# Designing a nanobody against a Devosia UbiC-associated protein

How can a binder cover a surface where greasy side chains lie among charged groups and exposed backbone? Burying the greasy parts is generally favorable, but polar groups shut away from water need new partners. That is the problem posed here by a UbiC transcription regulator-associated domain-containing protein from Devosia. All structures and binding effects below are computed estimates that only experiments could confirm.

Target sequence: MPSFKIIDLRSGIIEPEVHTEARSPEMAAEQALGLKLVRAGNPRNLVCRVYWQEATNTNMVRLYSKSEHPR

Starting nanobody (VHH): QVQLVETGGGLVQAGGSLRLSCAASGNIFNIFVMGWYRQAPGKQRELVAAIYNANITNYADSVQGRFTISRDNAKNAVYLQMNSLTPEDTAVYFCNARQNDPGNPARVYDYWGQGTQVTVSS

Folding the sequences together gives this model.
Amino acid sequence: MPSFKIIDLRSGIIEPEVHTEARSPEMAAEQALGLKLVRAGNPRNLVCRVYWQEATNTNMVRLYSKSEHPR
Amino acid sequence: QVQLVETGGGLVQAGGSLRLSCAASGNIFNIFVMGWYRQAPGKQRELVAAIYNANITNYADSVQGRFTISRDNAKNAVYLQMNSLTPEDTAVYFCNARQNDPGNPARVYDYWGQGTQVTVSS
């Protein structure tokens, strides 16, 4: 199982960094934060960044909550 | 709102053990992390240990190997087993819980207990 570092970006978070193993960055963040998350969304719905290593590269994705009600 | 009730603090001799407990009640929607912070006089509040969903844990370096955090999801409770205590562990220990906003998932709420005193005598 790959290892992921999740940085919770929401305002007021103390100790935002979480490390866990999962099959994908989405699953890692969803397990830790208890939210359904997607790779694309409105900036106001940004929840976290997820980092992982592949060979010599550090990869990163941004994950967003799903918005059912536009503002 | 969510209320956190801490128990288990007290006075103990160096080398001893204590177990802290904290139970959450009230308007619980989605608590995804519970944990313990501590504050000694003249110092900033610091993380001791946190436990996320799927039993993902995070410990301060100073307590790693001596303290164990666990949770009971059915009771919305978190526990901290503290072994090999030293006077440097003397502090007020605060329970913390964080939940997602049910109406706005990009927002979180923090809840704090009133704290329980832990005093470790030499």
């Amino acid at each position: 199982m790959p290892s992921f570092k999740i940085i919770d970006l929401r305002s007021g978070i103390i100790e935002p960094e979480v490390h866990t193993e999962a099959r994908s960055p989405e699953m890692a963040a969803e397990q830790a934060l208890g939210l359904k998350l997607v790779r694309a969304g409105n900036p106001r719905n940004l929840v976290c960044r997820v980092y992982w290593q592949e060979a010599t590269n550090t990869n990163m994705v941004r994950l967003y909550s799903k918005s059912e009600h536009p503002r | 709102q969510v209320q956190l009730v801490e128990t288990g603090g007290g006075l103990v001799q160096a080398g001893g053990s204590l177990r802290l407990s904290c139970a959450a009640s009230g308007n619980i929607f989605n608590i995804f992390v519970m944990g313990w912070y501590r504050q000694a006089p003249g110092k900033q509040r610091e993380l001791v240990a946190a436990i996320y969903n799927a039993n993902i844990t995070n410990y301060a370096d100073s307590v790693q190997g001596r303290f164990t955090i666990s949770r009971d999801n059915a009771k919305n409770a978190v526990y901290l087993q503290m072994n090999s205590l030293t006077p440097e562990d003397t502090a007020v220990y605060f329970c913390n819980a964080r939940q997602n906003d049910p109406g706005n998932p990009a927002r979180v709420y923090d809840y704090w207990g009133q704290g329980t005193q832990v005093t470790v005598s030499s």

Numbering runs sequentially along each chain, without an antibody scheme. In the starting model, the binder's CDR1 and CDR2 loops meet the target helix around Ala32 and Leu33, and CDR2 also covers the strand bearing Val18 and Thr20. CDR3 reaches target loop residues including Arg10, Ile13 and Asn45, while the framework rests against target Ile14 and Glu15. Each candidate is built from, and compared with, the best design so far, called the parent sequence.

## CDR2 and CDR3

What happens with Ile56→Thr in CDR2 and Arg107→Gln in CDR3? The pair is expected to hurt. Ile56 rests against target Thr20 and Ala32, whereas the smaller, more polar threonine only grazes Thr20 and Gln31. Position 107 brushes target Arg10 either way, and binder Ala106 loses contact with target Asn45. Reduced packing is a plausible cause, though the changes cannot be separated.

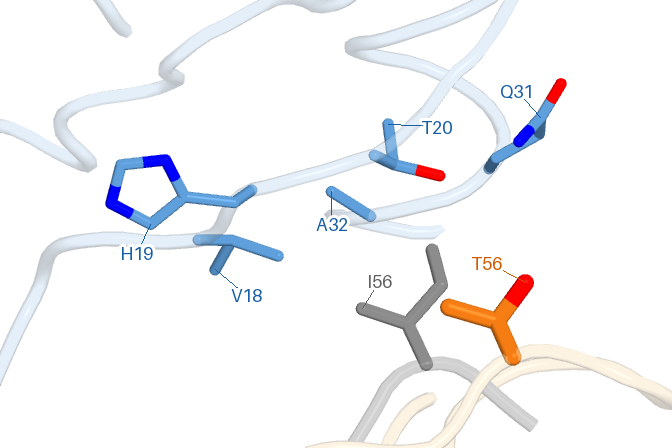
Ile56→Thr near target Thr20, Gln31 and Ala32, with the old side chain gray, the new one orange and target residues blue. Here and below, any dashes link polar atoms that lie close in one sampled model; the text goes by what most predictions agree on, which may be fewer bonds.

How does Asn53→Pro in CDR2 fare alongside Asn100→Asp in CDR3? This candidate is expected to be a much weaker binder, and it has no reliably modelled pose. In the parent sequence, Asn53 merely skims the target helix, but Asn100 hydrogen-bonds to target Arg10 and the Leu33 backbone while lying against Leu35. Aspartate lacks the amide's hydrogen-bond donor, which may contribute.

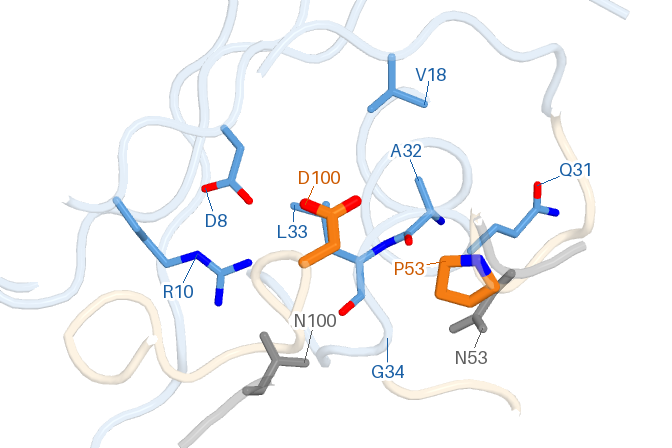
Asn100→Asp and Asn53→Pro, laid onto the earlier pose near target Arg10, Ala32 and Leu33.

What does Tyr52→Val do in CDR2? It is predicted to destabilize the complex severely. Tyrosine covers target Val18 and Ala32, and with valine the binder cannot be placed with confidence. The broad ring probably fills the space between strand and helix in a way valine cannot.

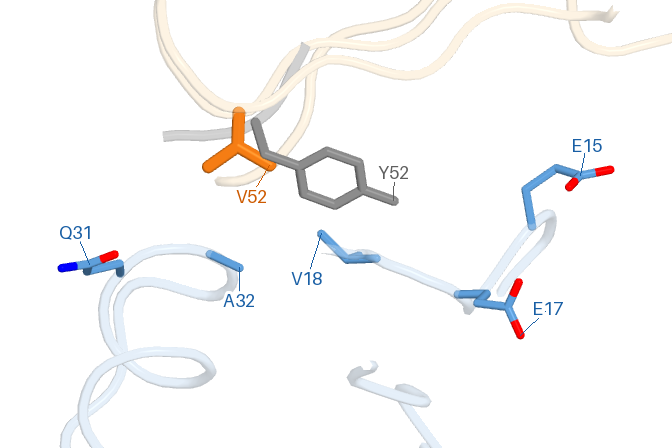
Tyr52→Val, laid onto the earlier pose near target Val18 and Ala32.

And Ala106→Val in CDR3? This change is expected to help, and it enters the parent sequence. Both residues lie against target Asn45, so valine's extra methyl groups may simply make an existing contact snugger.

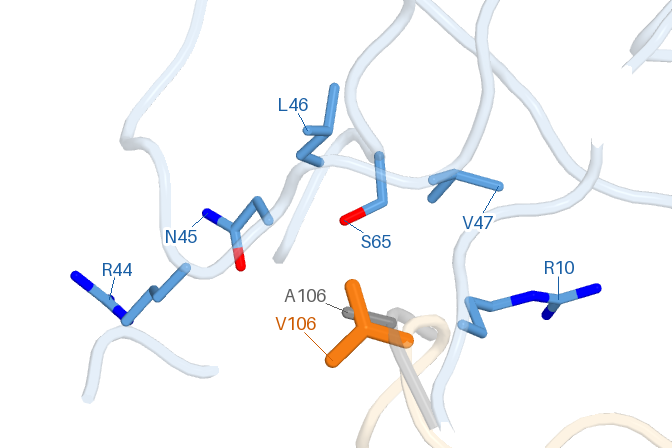
Ala106→Val near target Arg44, Asn45 and Val47.

What follows from Tyr52→Glu with Val108→Phe in CDR3? A much weaker binder is expected, with no dependable pose. Glutamate would bring a charge to the nonpolar target Val18 and Ala32, and phenylalanine might crowd the spot where valine meets target Arg10 and Ile13. Either could be responsible.

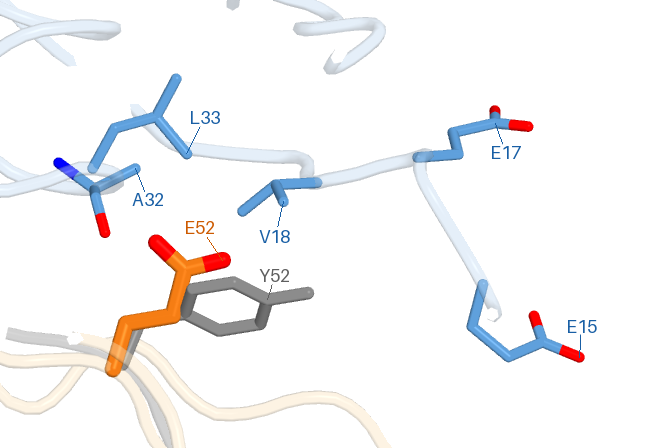
Tyr52→Glu, laid onto the earlier pose near target Glu15, Val18 and Ala32.

How does Ile56→Met compare? It is predicted to destabilize the complex. Like isoleucine in the current model, methionine touches target Thr20, Gln31 and Ala32. Elsewhere, binder Asn58 gains a hydrogen bond to the target Glu17 backbone, but binder Tyr37 and Leu47 lose target Glu15, and binder Val108 loses target Ile13. The longer, more flexible chain may shift how the nanobody sits.

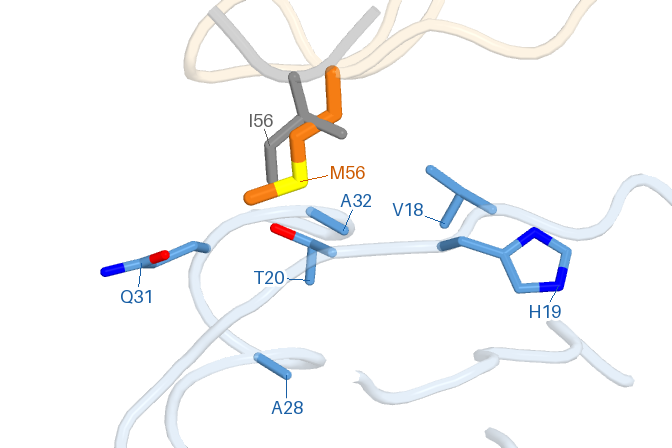
Ile56→Met near target Thr20, Gln31 and Ala32.

What about Val106→Tyr and Asp110→Ser, both in CDR3? Together they are expected to hurt. Tyrosine keeps the contact with target Asn45, while serine gives up aspartate's faint touch on target Gly12 and Ile14. Target Glu15 even gains a hydrogen bond from binder Tyr52 and a salt bridge with binder Arg98, so the contacts do not explain the result.

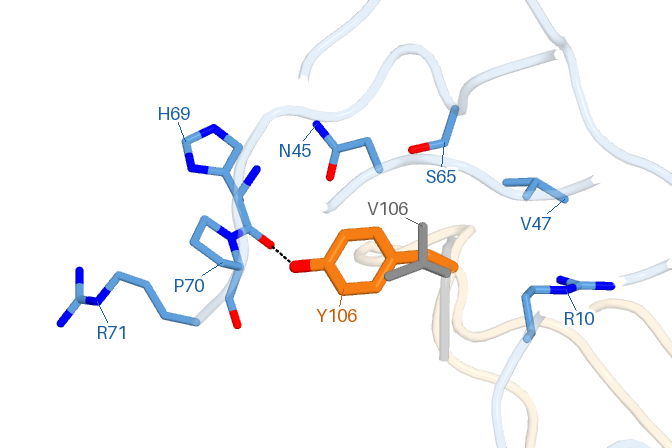
Val106→Tyr near target Asn45, Val47 and Ser65.

Where do Tyr52→Leu and Asp110→Glu lead? The candidate is expected to be a far weaker binder. Leucine still reaches target Val18 and Ala32, but Glu110 finds no lasting partner. Binder Leu47 and Asn58 settle against target Pro16, while binder Tyr37 loses target Glu15 and binder Trp112 loses target Ile14. This suggests a less favorable seating, which either change could cause.

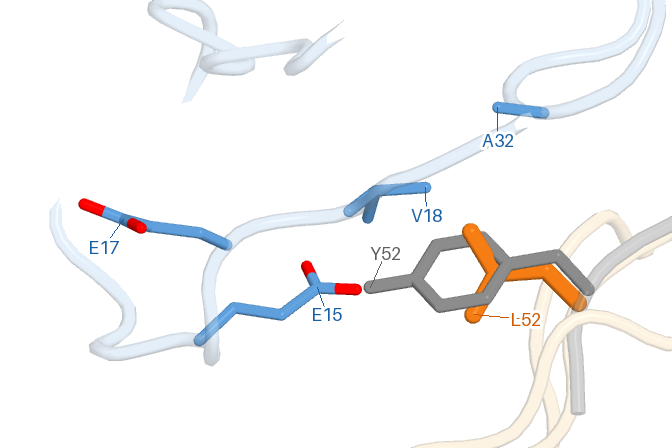
Tyr52→Leu near target Val18 and Ala32.

## Around the target helix

What is the effect of Phe32→Tyr in CDR1 with Gly103→Tyr in CDR3? The pair is predicted to stabilize the complex, and both changes are carried forward. Binder Tyr32 keeps the ring against target Leu33 and adds a hydrogen bond to target Arg10, while Tyr103 makes no persistent contact at this stage. The hydroxyl at 32 is a tempting explanation, but neither change is tested alone.

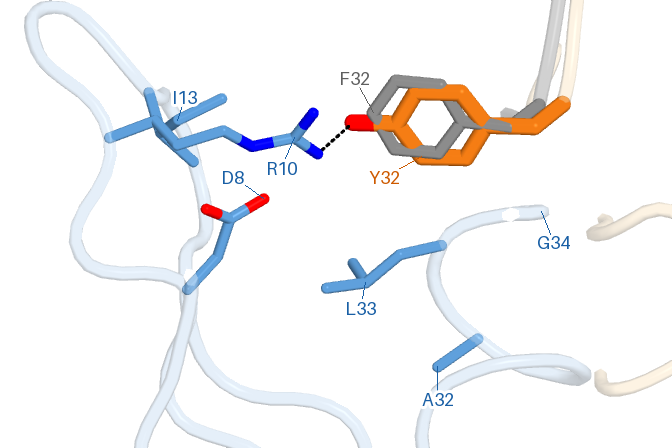
Phe32→Tyr near target Arg10 and Leu33.

How does the complex respond to Tyr32→Arg and Ile56→His? They are predicted to destabilize it greatly, and no trustworthy pose emerges. Arginine would put positive charge where tyrosine bonds to target Arg10. Histidine would put a polar ring where isoleucine fits against target Thr20, Gln31 and Ala32. Both are plausible liabilities.

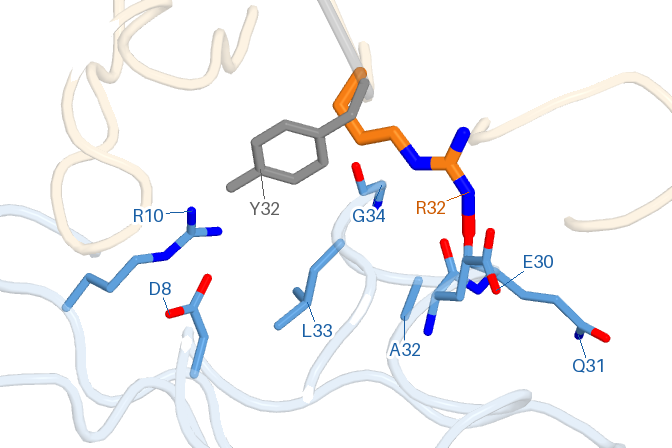
Tyr32→Arg near target Asp8, Arg10 and Leu33.

What of Tyr32→Asp with Tyr52→His? These changes are expected to hurt badly, again leaving the pose uncertain. They replace the tyrosine serving target Arg10 and Leu33 as well as the one covering target Val18 and Ala32. The smaller, more polar substitutes probably cover those nonpolar surfaces poorly.

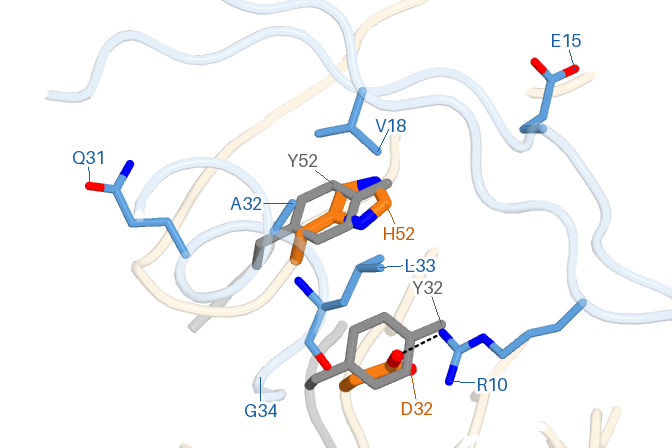
Tyr32→Asp and Tyr52→His near target Arg10, Val18, Ala32 and Leu33.

What if Ala54→Asn in CDR2 accompanies Val106→Ala? The expected result is a much weaker binder. Ala54 sits against target Gln31, whereas asparagine only skims that area. Ala106 still meets target Asn45, but binder Arg98 loses its hydrogen bond to the target Ile14 backbone, and binder Pro105 leaves target Leu35. Returning to alanine undoes an earlier gain and likely explains part of the loss.

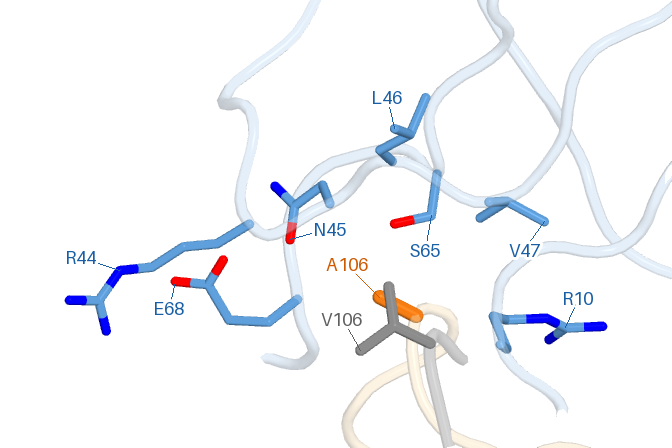
Val106→Ala near target Arg44, Asn45 and Val47.

How do Phe29→Ser in CDR1 and Asn53→Pro fare together? This candidate is expected to be a stronger binder and becomes the parent sequence. Neither residue at 29 engages the target steadily, but proline rests on target Ala32, where Asn53 has no lasting contact. Proline may also stiffen CDR2, though its contribution is not isolated. Its presence here hints that Asn100→Asp is the harmful partner in the earlier pairing.

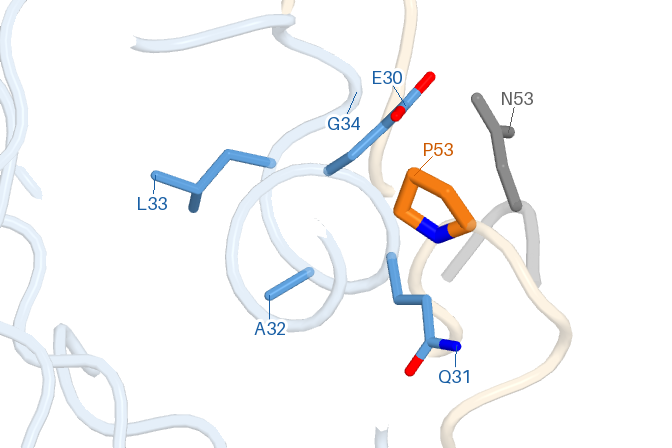
Asn53→Pro near target Gln31, Ala32 and Leu33.

## The target's Arg10 and Glu15 regions

What does Asn100→Leu do alone? It is predicted to destabilize the complex sharply. Leucine is similar in shape, but its side chain cannot hydrogen-bond to target Arg10 or the Leu33 backbone, and it only brushes those residues, Gly34 and Leu35. Binder Ile56 gains target Ala32, while binder Pro105 loses target Ser65. The missing polar bonds are the likeliest cause.

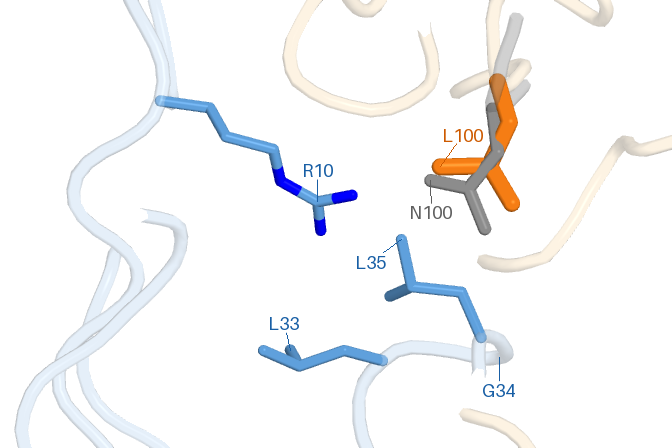
Asn100→Leu near target Arg10, Leu33, Gly34 and Leu35.

What comes of Tyr32→Glu with Asn58→Arg in CDR2? The combination is expected to hurt a great deal. Arg58 forms a salt bridge with target Glu15 and a hydrogen bond to the target Glu17 backbone, both of which asparagine scarcely reaches. However, Glu32 loses the bond to target Arg10 and most of the contact with Leu33, and binder Tyr37 loses target Glu15. These losses appear to outweigh any gain.

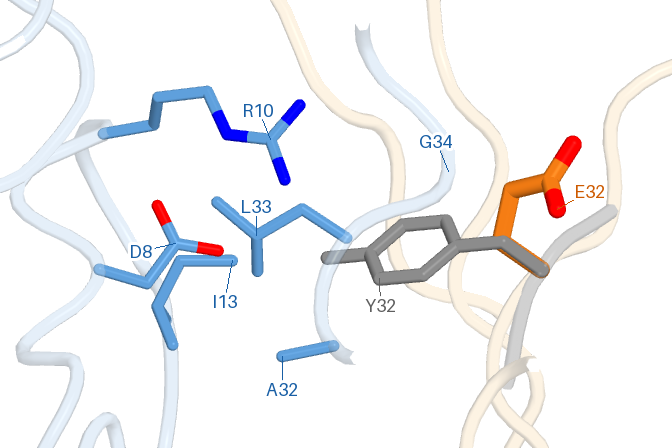
Tyr32→Glu near target Asp8, Arg10 and Leu33.

And Tyr32→Asp by itself? A far weaker binder is expected. Despite its negative charge, aspartate does not pair with target Arg10, and it only grazes Leu33 and Gly34. Binder Tyr37 and Arg98 also lose their hold on target Ile14. Charge apparently cannot replace the ring's reach and surface.

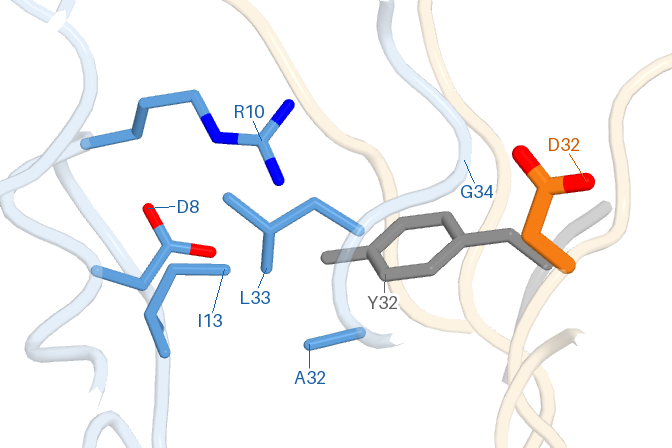
Tyr32→Asp near target Arg10, Leu33 and Gly34.

How does Asn100→Tyr turn out? It is expected to hurt, though less than leucine. Tyrosine keeps the contact with target Leu35 but loses the hydrogen bonds to Arg10 and the Leu33 backbone. Binder Pro53 and Ile56 gain contacts around the target helix, while binder Tyr37 loses target Glu15. Added packing seems not to repay the loss of the amide.

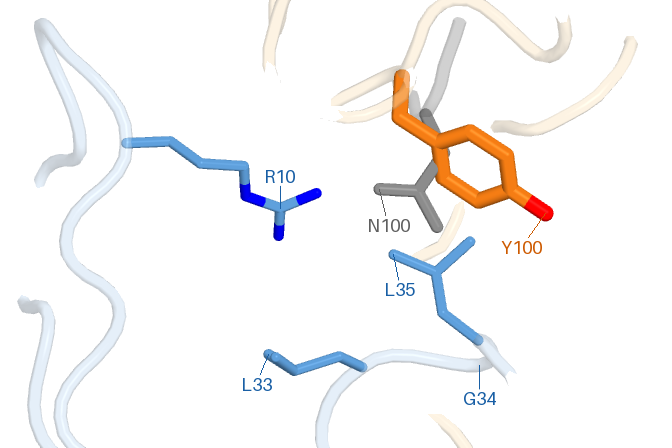
Asn100→Tyr near target Arg10, Leu33, Gly34 and Leu35.

What happens with Asn58→Lys and Asn100→Gln? They are predicted to stabilize the complex, and both are kept. Glutamine preserves asparagine's bonds to target Arg10 and the Leu33 backbone, along with the Leu35 contact. Lysine turns a glancing touch into a salt bridge with target Glu15 and hydrogen bonds to the backbone of Glu15 and Glu17. Binder Pro53 and Ile56 also gain contacts around the target helix. The benefit may come from either change or both.

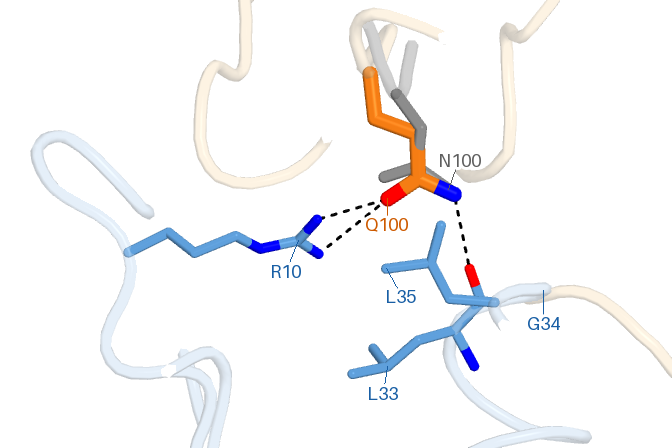
Asn100→Gln near target Arg10, Leu33, Gly34 and Leu35.

## The whole interface

That candidate is the best overall and is expected to be a much stronger binder than the starting nanobody. It carries Phe29→Ser, Phe32→Tyr, Asn53→Pro, Asn58→Lys, Asn100→Gln, Gly103→Tyr and Ala106→Val. Its interface is modelled with confidence, and binder Tyr103 now lies against target Arg71.

Final sequence: QVQLVETGGGLVQAGGSLRLSCAASGNISNIYVMGWYRQAPGKQRELVAAIYPANITKYADSVQGRFTISRDNAKNAVYLQMNSLTPEDTAVYFCNARQQDPYNPVRVYDYWGQGTQVTVSS

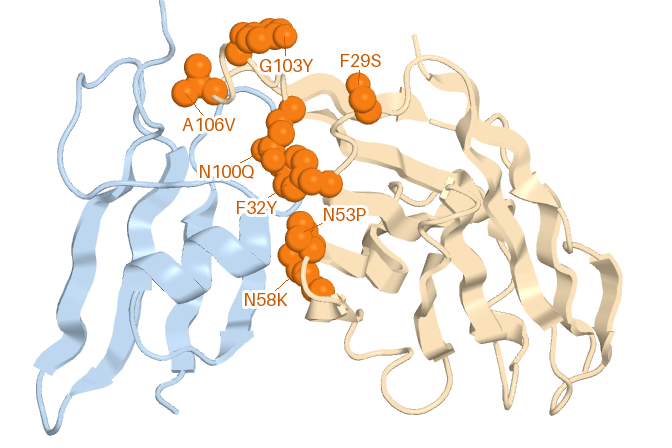
The final complex, with the target pale blue, the binder pale orange and side chains that differ from the start as orange spheres.

The predictions favor a binder that combines nonpolar cover with well-placed hydrogen bonds. Around target Arg10 and Leu33, they favor tyrosine at binder position 32 and a neutral amide, asparagine or glutamine, at 100. Across the target's strand and helix, they favor binder Tyr52 and Ile56, with compact Pro53 and Ala54 alongside. Valine is preferred to alanine at 106, against target Asn45. Lysine at 58 suits target Glu15, although, like Pro53, it is supported only as part of a pair. Binder Tyr37, Leu47, Arg98, Val108 and Trp112 complete the interface along the target loop from Ile13 to Glu15.

The predictions argue against acidic residues at binder position 32, replacing the amide at 100, shrinking Tyr52 to valine, and methionine at 56. They also favor keeping the contacts along that target loop intact, since several candidates expected to be weaker gain contacts elsewhere while loosening these.